# Substitutions in a minibinder for a cyanobacterial anti-sigma factor antagonist

The target, an anti-sigma factor antagonist from Cyanobacteriota, or possibly one domain of it: MLTNLASPEISLVRLQGEFNASNAAALQTQLTSVVQSSIPSTVLVDMEKVNFLDSAGLMALVSAMSLAHRLNRRFSLCGVSPSIRIIFEITQLDRVFELFETRAEFEALLS

The starting binder, 69 residues long: SEERRELLRQGIEFFKRNREELEEEIDDFKRNGGEGLSEEEREEKLAQLEEQRDLAEIIEELLKEKLAQ

Folding the sequences together gives this model.
């Protein structure tokens, strides 16, 4: 059950497992739905339990972020593993995505 | 560091496999996929797969370049 310990203006999405072409479309649909339906102006995607993220998953994240920016909503990621962080660095997505080490770090900056 | 180089090697193998699987998926889709889809829907799905394959290839190449440094 989702526990809302952060500002009521945050929509939290917790991702887990691995993503490939067969489930990336569902991921994109889920993220897009959260971004579109959010009354809060901020979406936080927690990736702490994500083991694998391939090209389809990356495109899903980028698409959701792009939509959020078009709707004037903040889109942040936290808990990105070292292996995935290297991918963000070499693609320069770390310059595009707002990244936090942990959910707690993100929440600390809201006050 | 050696930990960072190992992560780069793992990434190269991961995205190489990602690209190869997408190449197979694209070939399969062209032969057998999209039954029940309109021609426009088939073209859209194929383009999406090709973009995913191209991104995987770019990431694989960038990782190799980084490891070579």
């Amino acid at each position: 059950m989702l526990t809302n310990l952060a500002s009521p203006e945050i929509s939290l999405v917790r991702l887990q497992g691995e993503f490939n072409a067969s489930n990336a479309a569902a991921l994109q649909t889920q993220l897009t739905s959260v971004v579109q339906s959010s009354i809060p102006s901020t979406v936080l995607v927690d990736m702490e339990k994500v083991n694998f993220l391939d090209s389809a998953g990356l495109m899903a994240l980028v698409s959701a972020m792009s939509l959020a920016h078009r709707l004037n909503r903040r889109f942040s990621l936290c808990g990105v593993s070292p292996s995935i962080r290297i991918i963000f660095e070499i693609t320069q997505l770390d310059r595009v995505f707002e990244l936090f080490e942990t959910r707690a770090e993100f929440e600390a900056l809201l006050s | 560091s050696e930990e960072r180089r190992e992560l780069l090697r793992q990434g190269i193998e991961f995205f190489k496999r990602n690209r190869e699987e997408l190449e197979e998926e694209i070939d399969d889709f062209k032969r057998n996929g999209g039954e029940g889809l309109s021609e426009e829907e088939r073209e859209e799905k194929l383009a999406q797969l090709e973009e995913q394959r191209d991104l995987a290839e770019i990431i694989e190449e960038l990782l190799k370049e980084k490891l070579a440094q």

Two binder helices face the site. There the target presents a loop (Phe52, Leu53, Asp54), a helical stretch (Ser55, Ala56, Leu58, Met59), and a largely hydrophobic helical surface that includes Pro82, Ile86, Ile87, Ile90 and Thr91 beside the acidic Glu89.

All structures and outcomes here are computed, not measured, and real binding may differ. Each variant is built on and compared with the incumbent, the best design so far.

## p.Leu7Tyr and p.Leu55Arg

Q: Binder Leu7 rests on target Pro82, Ser83 and Ile86, and binder Leu55 on target Ser55 and Met59. Do tyrosine at 7 and arginine at 55 affect binding?

A: They seem to: predicted binding weakens sharply. No reliable pose emerges, so the new contacts are unknown. A bulky ring and a charge may each suit these leucine sites poorly.

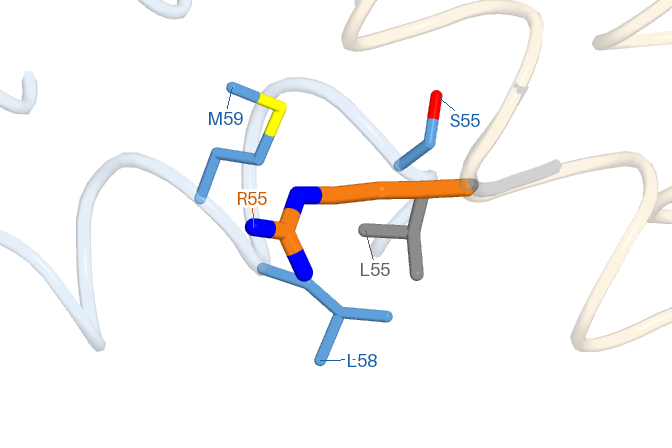
The p.Leu55Arg substitution, overlaid on the earlier pose, shows the old side chain in gray, the new in orange, and target Ser55, Leu58 and Met59 in blue. These views use one predicted model apiece and draw its polar contacts as dashes; the text goes by what most predictions agree on, which may be fewer bonds.

## p.Gln52Lys and p.Leu55Phe

Q: Binder Gln52 lies against target Ala56 and Met59, and its backbone hydrogen-bonds to target Ser55. Leu55 meets target Ser55 and Met59. Weaker or stronger: the binder with lysine and phenylalanine here?

A: Neither, by prediction. Lys52 keeps the same contacts, plausibly because the backbone bond needs no particular side chain. Phe55 also reaches target Leu58, without a net gain for the pair.

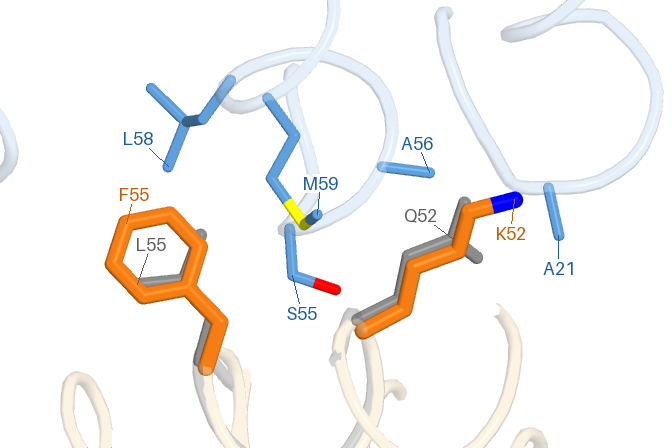
The p.Gln52Lys and p.Leu55Phe substitutions appear with target Ser55, Ala56, Leu58 and Met59.

## p.Glu51Lys and p.Gln52Glu

Q: Binder Glu51 leans on target Met59, while Gln52 contacts target Ser55, Ala56 and Met59. Is a variant with lysine at 51 and glutamate at 52 worse than the incumbent?

A: No, they are predicted to be comparable. Lys51 only grazes the methionine, and Glu52 preserves glutamine's contacts. With no charged partner among these target residues, charge may matter little here.

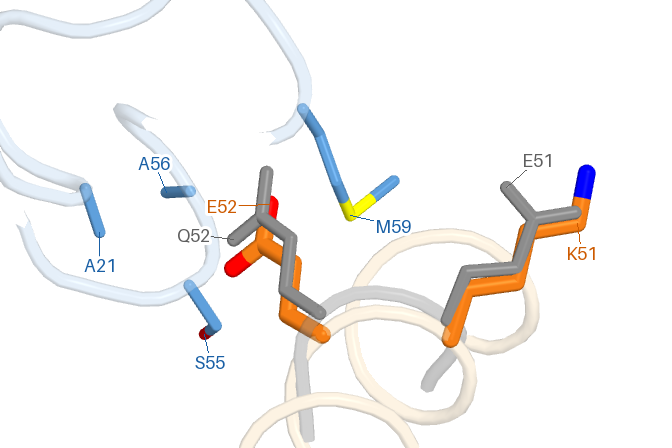
The p.Glu51Lys and p.Gln52Glu substitutions sit near target Ser55, Ala56 and Met59.

## p.Lys16Glu and p.Gln52Lys

Q: Binder Lys16 has no lasting target contact, whereas Gln52 meets target Ser55, Ala56 and Met59. Does binding improve with glutamate at 16 and lysine at 52?

A: No, predicted binding declines steeply, and the pose becomes uncertain. Lys52 is tolerated alongside Phe55, so suspicion falls on Glu16. Reversing that charge might disturb an already acidic binder, but the contacts offer no explanation.

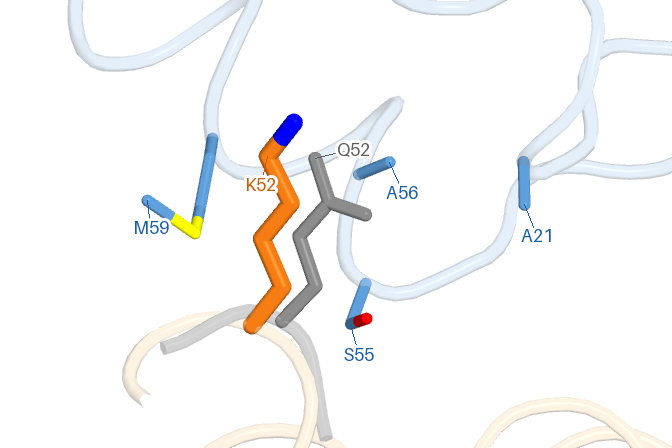
The p.Gln52Lys substitution is drawn with target Ser55, Ala56 and Met59.

## p.Leu8Phe and p.Leu22Phe

Q: Binder Leu8 just brushes target Ile86, as Leu22 does target Ala21 and Ser55. Could two phenylalanines cost the binder some grip?

A: Yes, the modelled grip loosens greatly. Phe8 presses on target Ile86, Phe22 meets target Ala21 and Ala56, and binder Asn18 gains a hydrogen bond to target Asp54. However, binder Leu7 loses Ile86. The rings may displace the first helix, so added contact need not mean better fit.

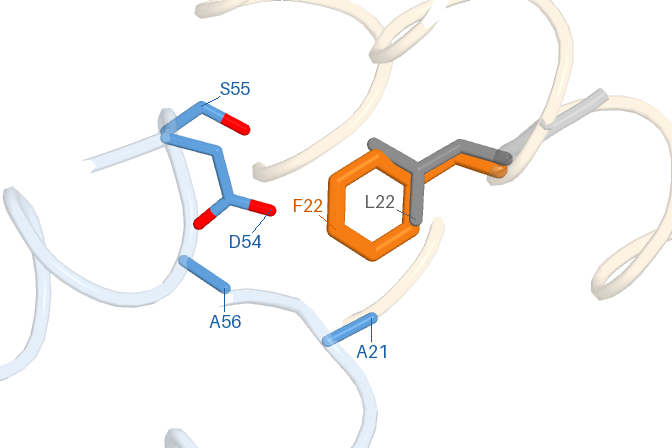
The p.Leu22Phe substitution is shown with target Ala21, Asp54, Ser55 and Ala56.

## p.Phe14Gln and p.Leu55Phe

Q: Binder Phe14 covers target Phe52, Leu53 and Asp54, and Leu55 touches target Ser55 and Met59. Do glutamine at 14 and phenylalanine at 55 affect binding?

A: They seem to: predicted binding improves, and this becomes the incumbent. Gln14 stays against target Phe52 and hydrogen-bonds to the Leu53 backbone, while Phe55 adds target Leu58. Binder Leu8 and Lys66 also settle on target Ile86 and Ile90, respectively. An amide plausibly suits the loop's exposed backbone, but neither substitution is tested alone.

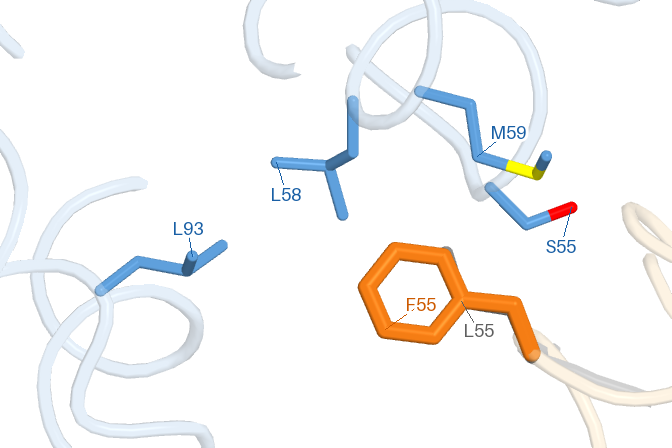
The p.Leu55Phe substitution faces target Ser55, Leu58, Met59 and Leu93.

## p.Arg4Met and p.Leu63Ile

Q: Binder Arg4 touches target Ile86 and forms a salt bridge with Glu89. Binder Leu63 sits on target Ile87 and Ile90. Weaker or stronger: the binder with methionine and isoleucine here?

A: Weaker, in the prediction. Both keep their nonpolar contacts, but methionine cannot form the salt bridge. Binder Leu8 also slips off target Ile86, and binder Ile59 off Ile87. The lost charge pair and the shifted packing may both contribute.

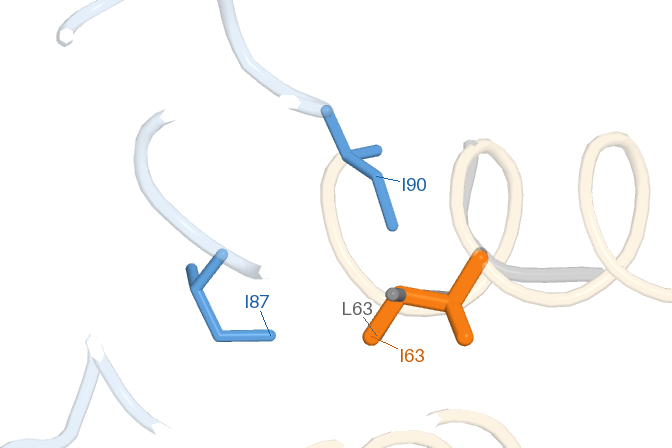
The p.Leu63Ile substitution lies beside target Ile87 and Ile90.

## p.Asn18Asp and p.Leu63Glu

Q: Binder Asn18 hydrogen-bonds to target Asp54 and Ser55, and Leu63 contacts target Ile87 and Ile90. Is a variant with aspartate at 18 and glutamate at 63 worse than the incumbent?

A: Yes, it is predicted to be far worse. Asp18 keeps the serine bonds but puts a negative charge beside target Asp54. Glu63 retains only target Ile90, which binder Lys66 loses. Repulsion and a carboxylate on a hydrophobic surface are both plausible costs.

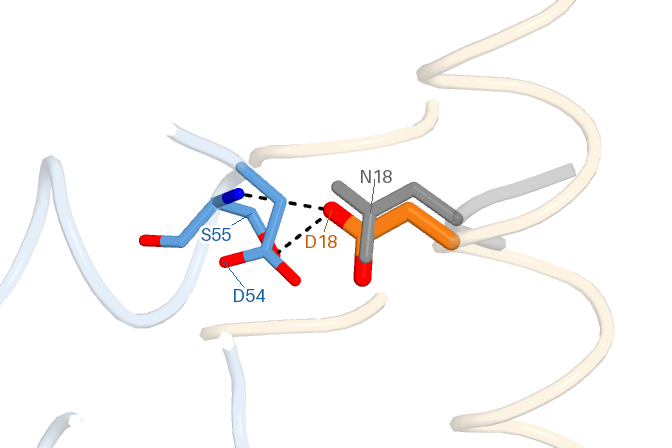
The p.Asn18Asp substitution appears beside target Asp54 and Ser55.

## p.Asn18Asp and p.Leu22Ala

Q: Binder Asn18 bonds to target Asp54 and Ser55, while Leu22 skims target Ala21 and Ser55. Does binding improve with aspartate at 18 and alanine at 22?

A: No, computed binding falls a long way. Asp18 again sits near target Asp54, and Ala22 makes no steady contact. The recurring pair of negative charges suggests repulsion, though removing leucine could also loosen the binder's fold.

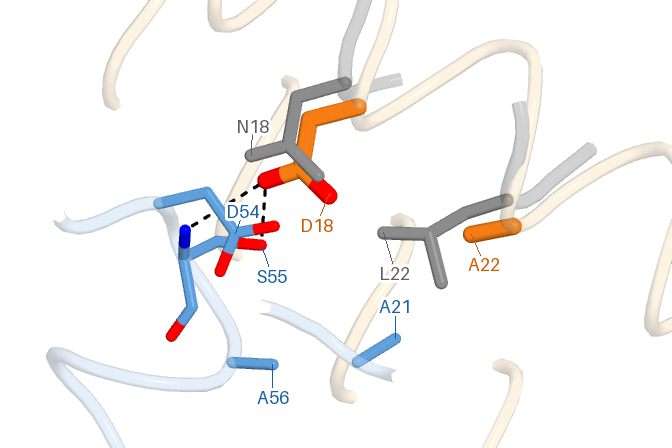
The p.Asn18Asp and p.Leu22Ala substitutions are drawn with target Ala21, Asp54, Ser55 and Ala56.

## p.Asn18His and p.Glu51Trp

Q: Binder Asn18 engages target Asp54 and Ser55, and Glu51 rests on target Met59. Could histidine at 18 and tryptophan at 51 cost some grip?

A: Yes, the predicted grip loosens drastically, leaving no dependable pose. Histidine may not reproduce asparagine's hydrogen-bond geometry, or tryptophan may crowd the interface edge.

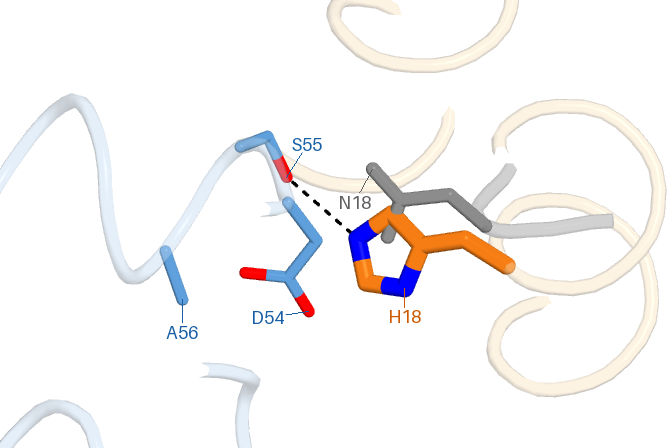
The p.Asn18His substitution is shown with target Asp54, Ser55 and Ala56.

## p.Leu7Ile and p.Leu63Phe

Q: Binder Leu7 now lies on target Pro82 and Ser83, and Leu63 on target Ile87 and Ile90. Do isoleucine at 7 and phenylalanine at 63 affect binding?

A: They don't appear to in the prediction. Ile7 shifts to target Ile86, which Phe63 also adds to its contacts. Binder Arg4 and Leu8 both lose that isoleucine, and the salt bridge to target Glu89 disappears. Gains and losses may cancel.

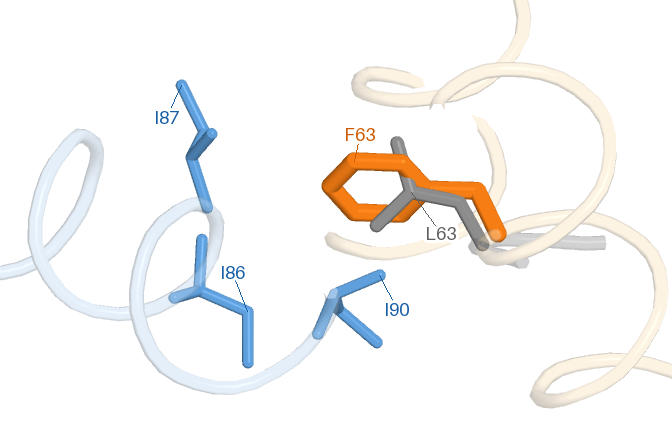
The p.Leu63Phe substitution faces target Ile86, Ile87 and Ile90.

## p.Leu63Gly and p.Lys66Ala

Q: Binder Leu63 contacts target Ile87 and Ile90, and Lys66 leans on that same Ile90. Weaker or stronger: the binder with glycine and alanine here?

A: Stronger, by prediction, so both join Gln14 and Phe55 in the new incumbent. The small residues hardly reach target Ile90, and their contacts do not explain the gain. Less bulk might let neighbors seat better, although glycine usually destabilizes a helix.

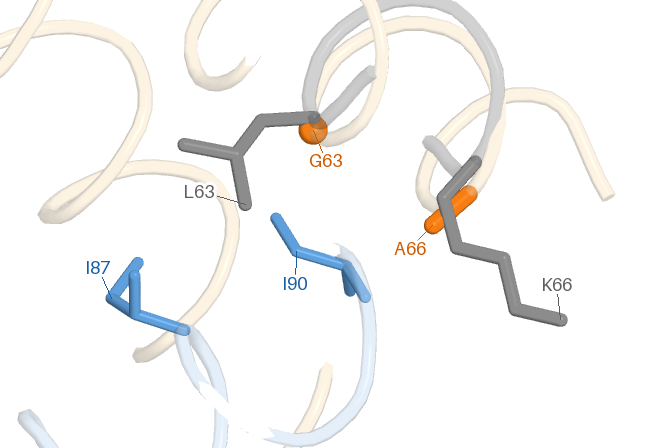
The p.Leu63Gly and p.Lys66Ala substitutions appear with target Ile87 and Ile90.

## p.Gly11Met and p.Leu62Ile

Q: Binder Gly11 scarcely meets target Ile87, while Leu62 rests on target Ile90 and Thr91. Is a variant with methionine at 11 and isoleucine at 62 worse than the incumbent?

A: Yes, it is predicted to be worse. Met11 reaches target Ile86, Ile87 and Ile90, and binder Leu8 gains Ile90. Yet Ile62 loses target Thr91, and binder Ile59 loses Ile87. Methionine may wedge the second helix away, or isoleucine's branching may fit less well.

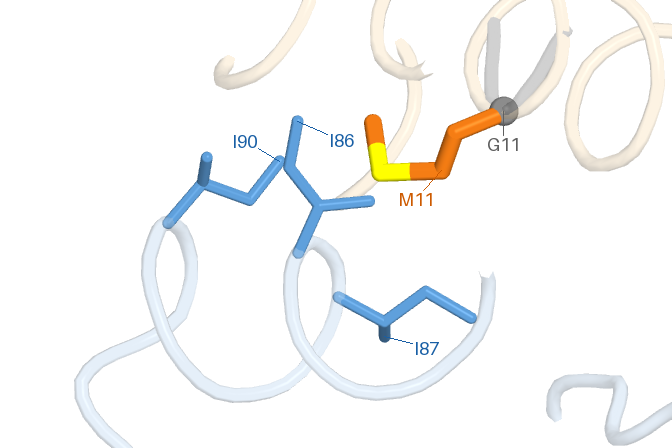
The p.Gly11Met substitution sits by target Ile86, Ile87 and Ile90.

## p.Phe15Trp and p.Gln52Gly

Q: Binder Phe15 nestles among target Asp54, Ser55, Leu58 and Ile87, and Gln52 meets target Ser55, Ala56 and Met59. Does binding improve with tryptophan at 15 and glycine at 52?

A: No, predicted binding drops sharply, and no convincing pose is found. Tryptophan may overfill its space, while glycine removes a packing side chain and may weaken the helix.

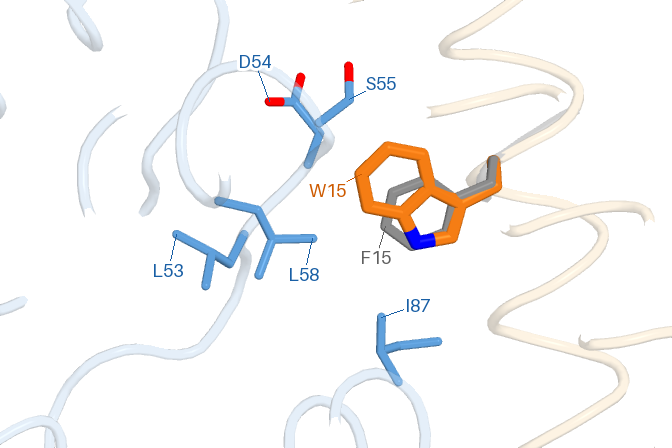
The p.Phe15Trp substitution is overlaid on the earlier pose with target Leu53, Asp54, Ser55, Leu58 and Ile87.

## p.Leu8Glu and p.Asp28Glu

Q: Binder Leu8 touches target Ile86, and Asp28 has no stable target contact. Could glutamate at both positions cost some grip?

A: Yes, the modelled grip loosens. Glu8 still meets the isoleucine and Glu28 stays clear, but binder Ile59 and Leu62 lose target Ile87 and Ile90, respectively. Charge beside this hydrophobic patch is the likelier cause.

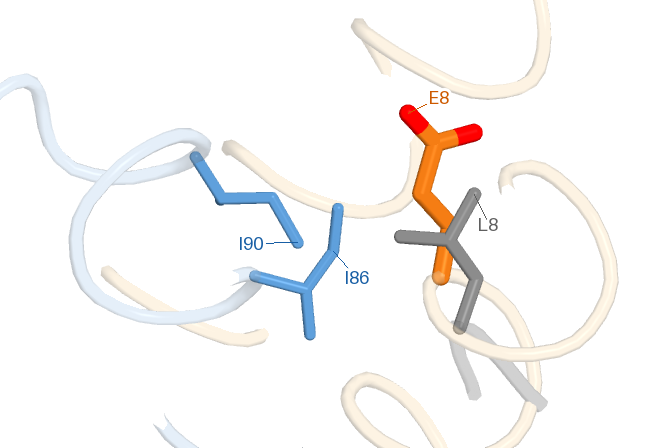
The p.Leu8Glu substitution is drawn with target Ile86 and Ile90.

## p.Asn18Asp and p.Gln52Leu

Q: Binder Asn18 lies against target Asp54 and bonds to Ser55. Binder Gln52 touches target Ala56 and Met59, with its backbone bonded to Ser55. Do aspartate at 18 and leucine at 52 affect binding?

A: They seem to: predicted binding weakens. Leu52 keeps the packing but loses the backbone bond, and Asp18 once more neighbors target Asp54. Every variant carrying Asp18 fares worse, which is consistent with repulsion.

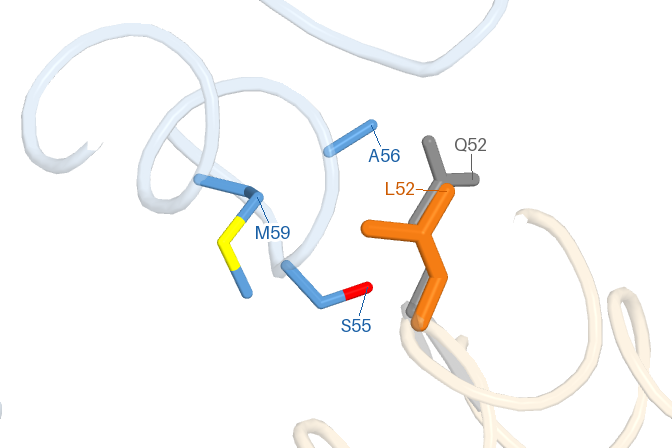
The p.Gln52Leu substitution lies near target Ser55, Ala56 and Met59.

## The overall best design

The best design carries p.Phe14Gln, p.Leu55Phe, p.Leu63Gly and p.Lys66Ala. It is predicted to bind better than the start, with a confidently modelled interface.

Its sequence: SEERRELLRQGIEQFKRNREELEEEIDDFKRNGGEGLSEEEREEKLAQLEEQRDFAEIIEELGKEALAQ

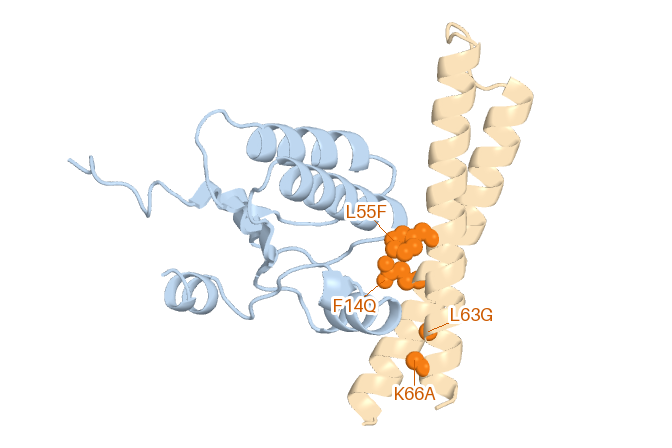
The final complex shows the target in pale blue, the binder in pale orange, and side chains that differ from the start as orange spheres.

## What this target wants from a binder

The predictions favor neutral hydrogen bonding at the target's loop, with binder Gln14 reaching the Leu53 backbone and binder Asn18 holding Ser55 beside Asp54. They also favor fitted hydrophobic side chains: binder Phe15 and Phe55 around target Leu58, Leu7 and Leu8 on target Ile86, and Ile59 and Leu62 across target Ile87, Ile90 and Thr91.

Small residues are favored at binder positions 63 and 66 together. Binder Arg4 complements target Glu89, though one variant loses that bridge without a net cost. Binder positions 51 and 52 can accept long polar or charged side chains near target Met59.

The predictions discourage negative charge beside target Asp54 or the isoleucine patch, and extra bulk at binder positions 11, 15 and 22. Because every substitution is tested with a partner, these single-position preferences remain inferences.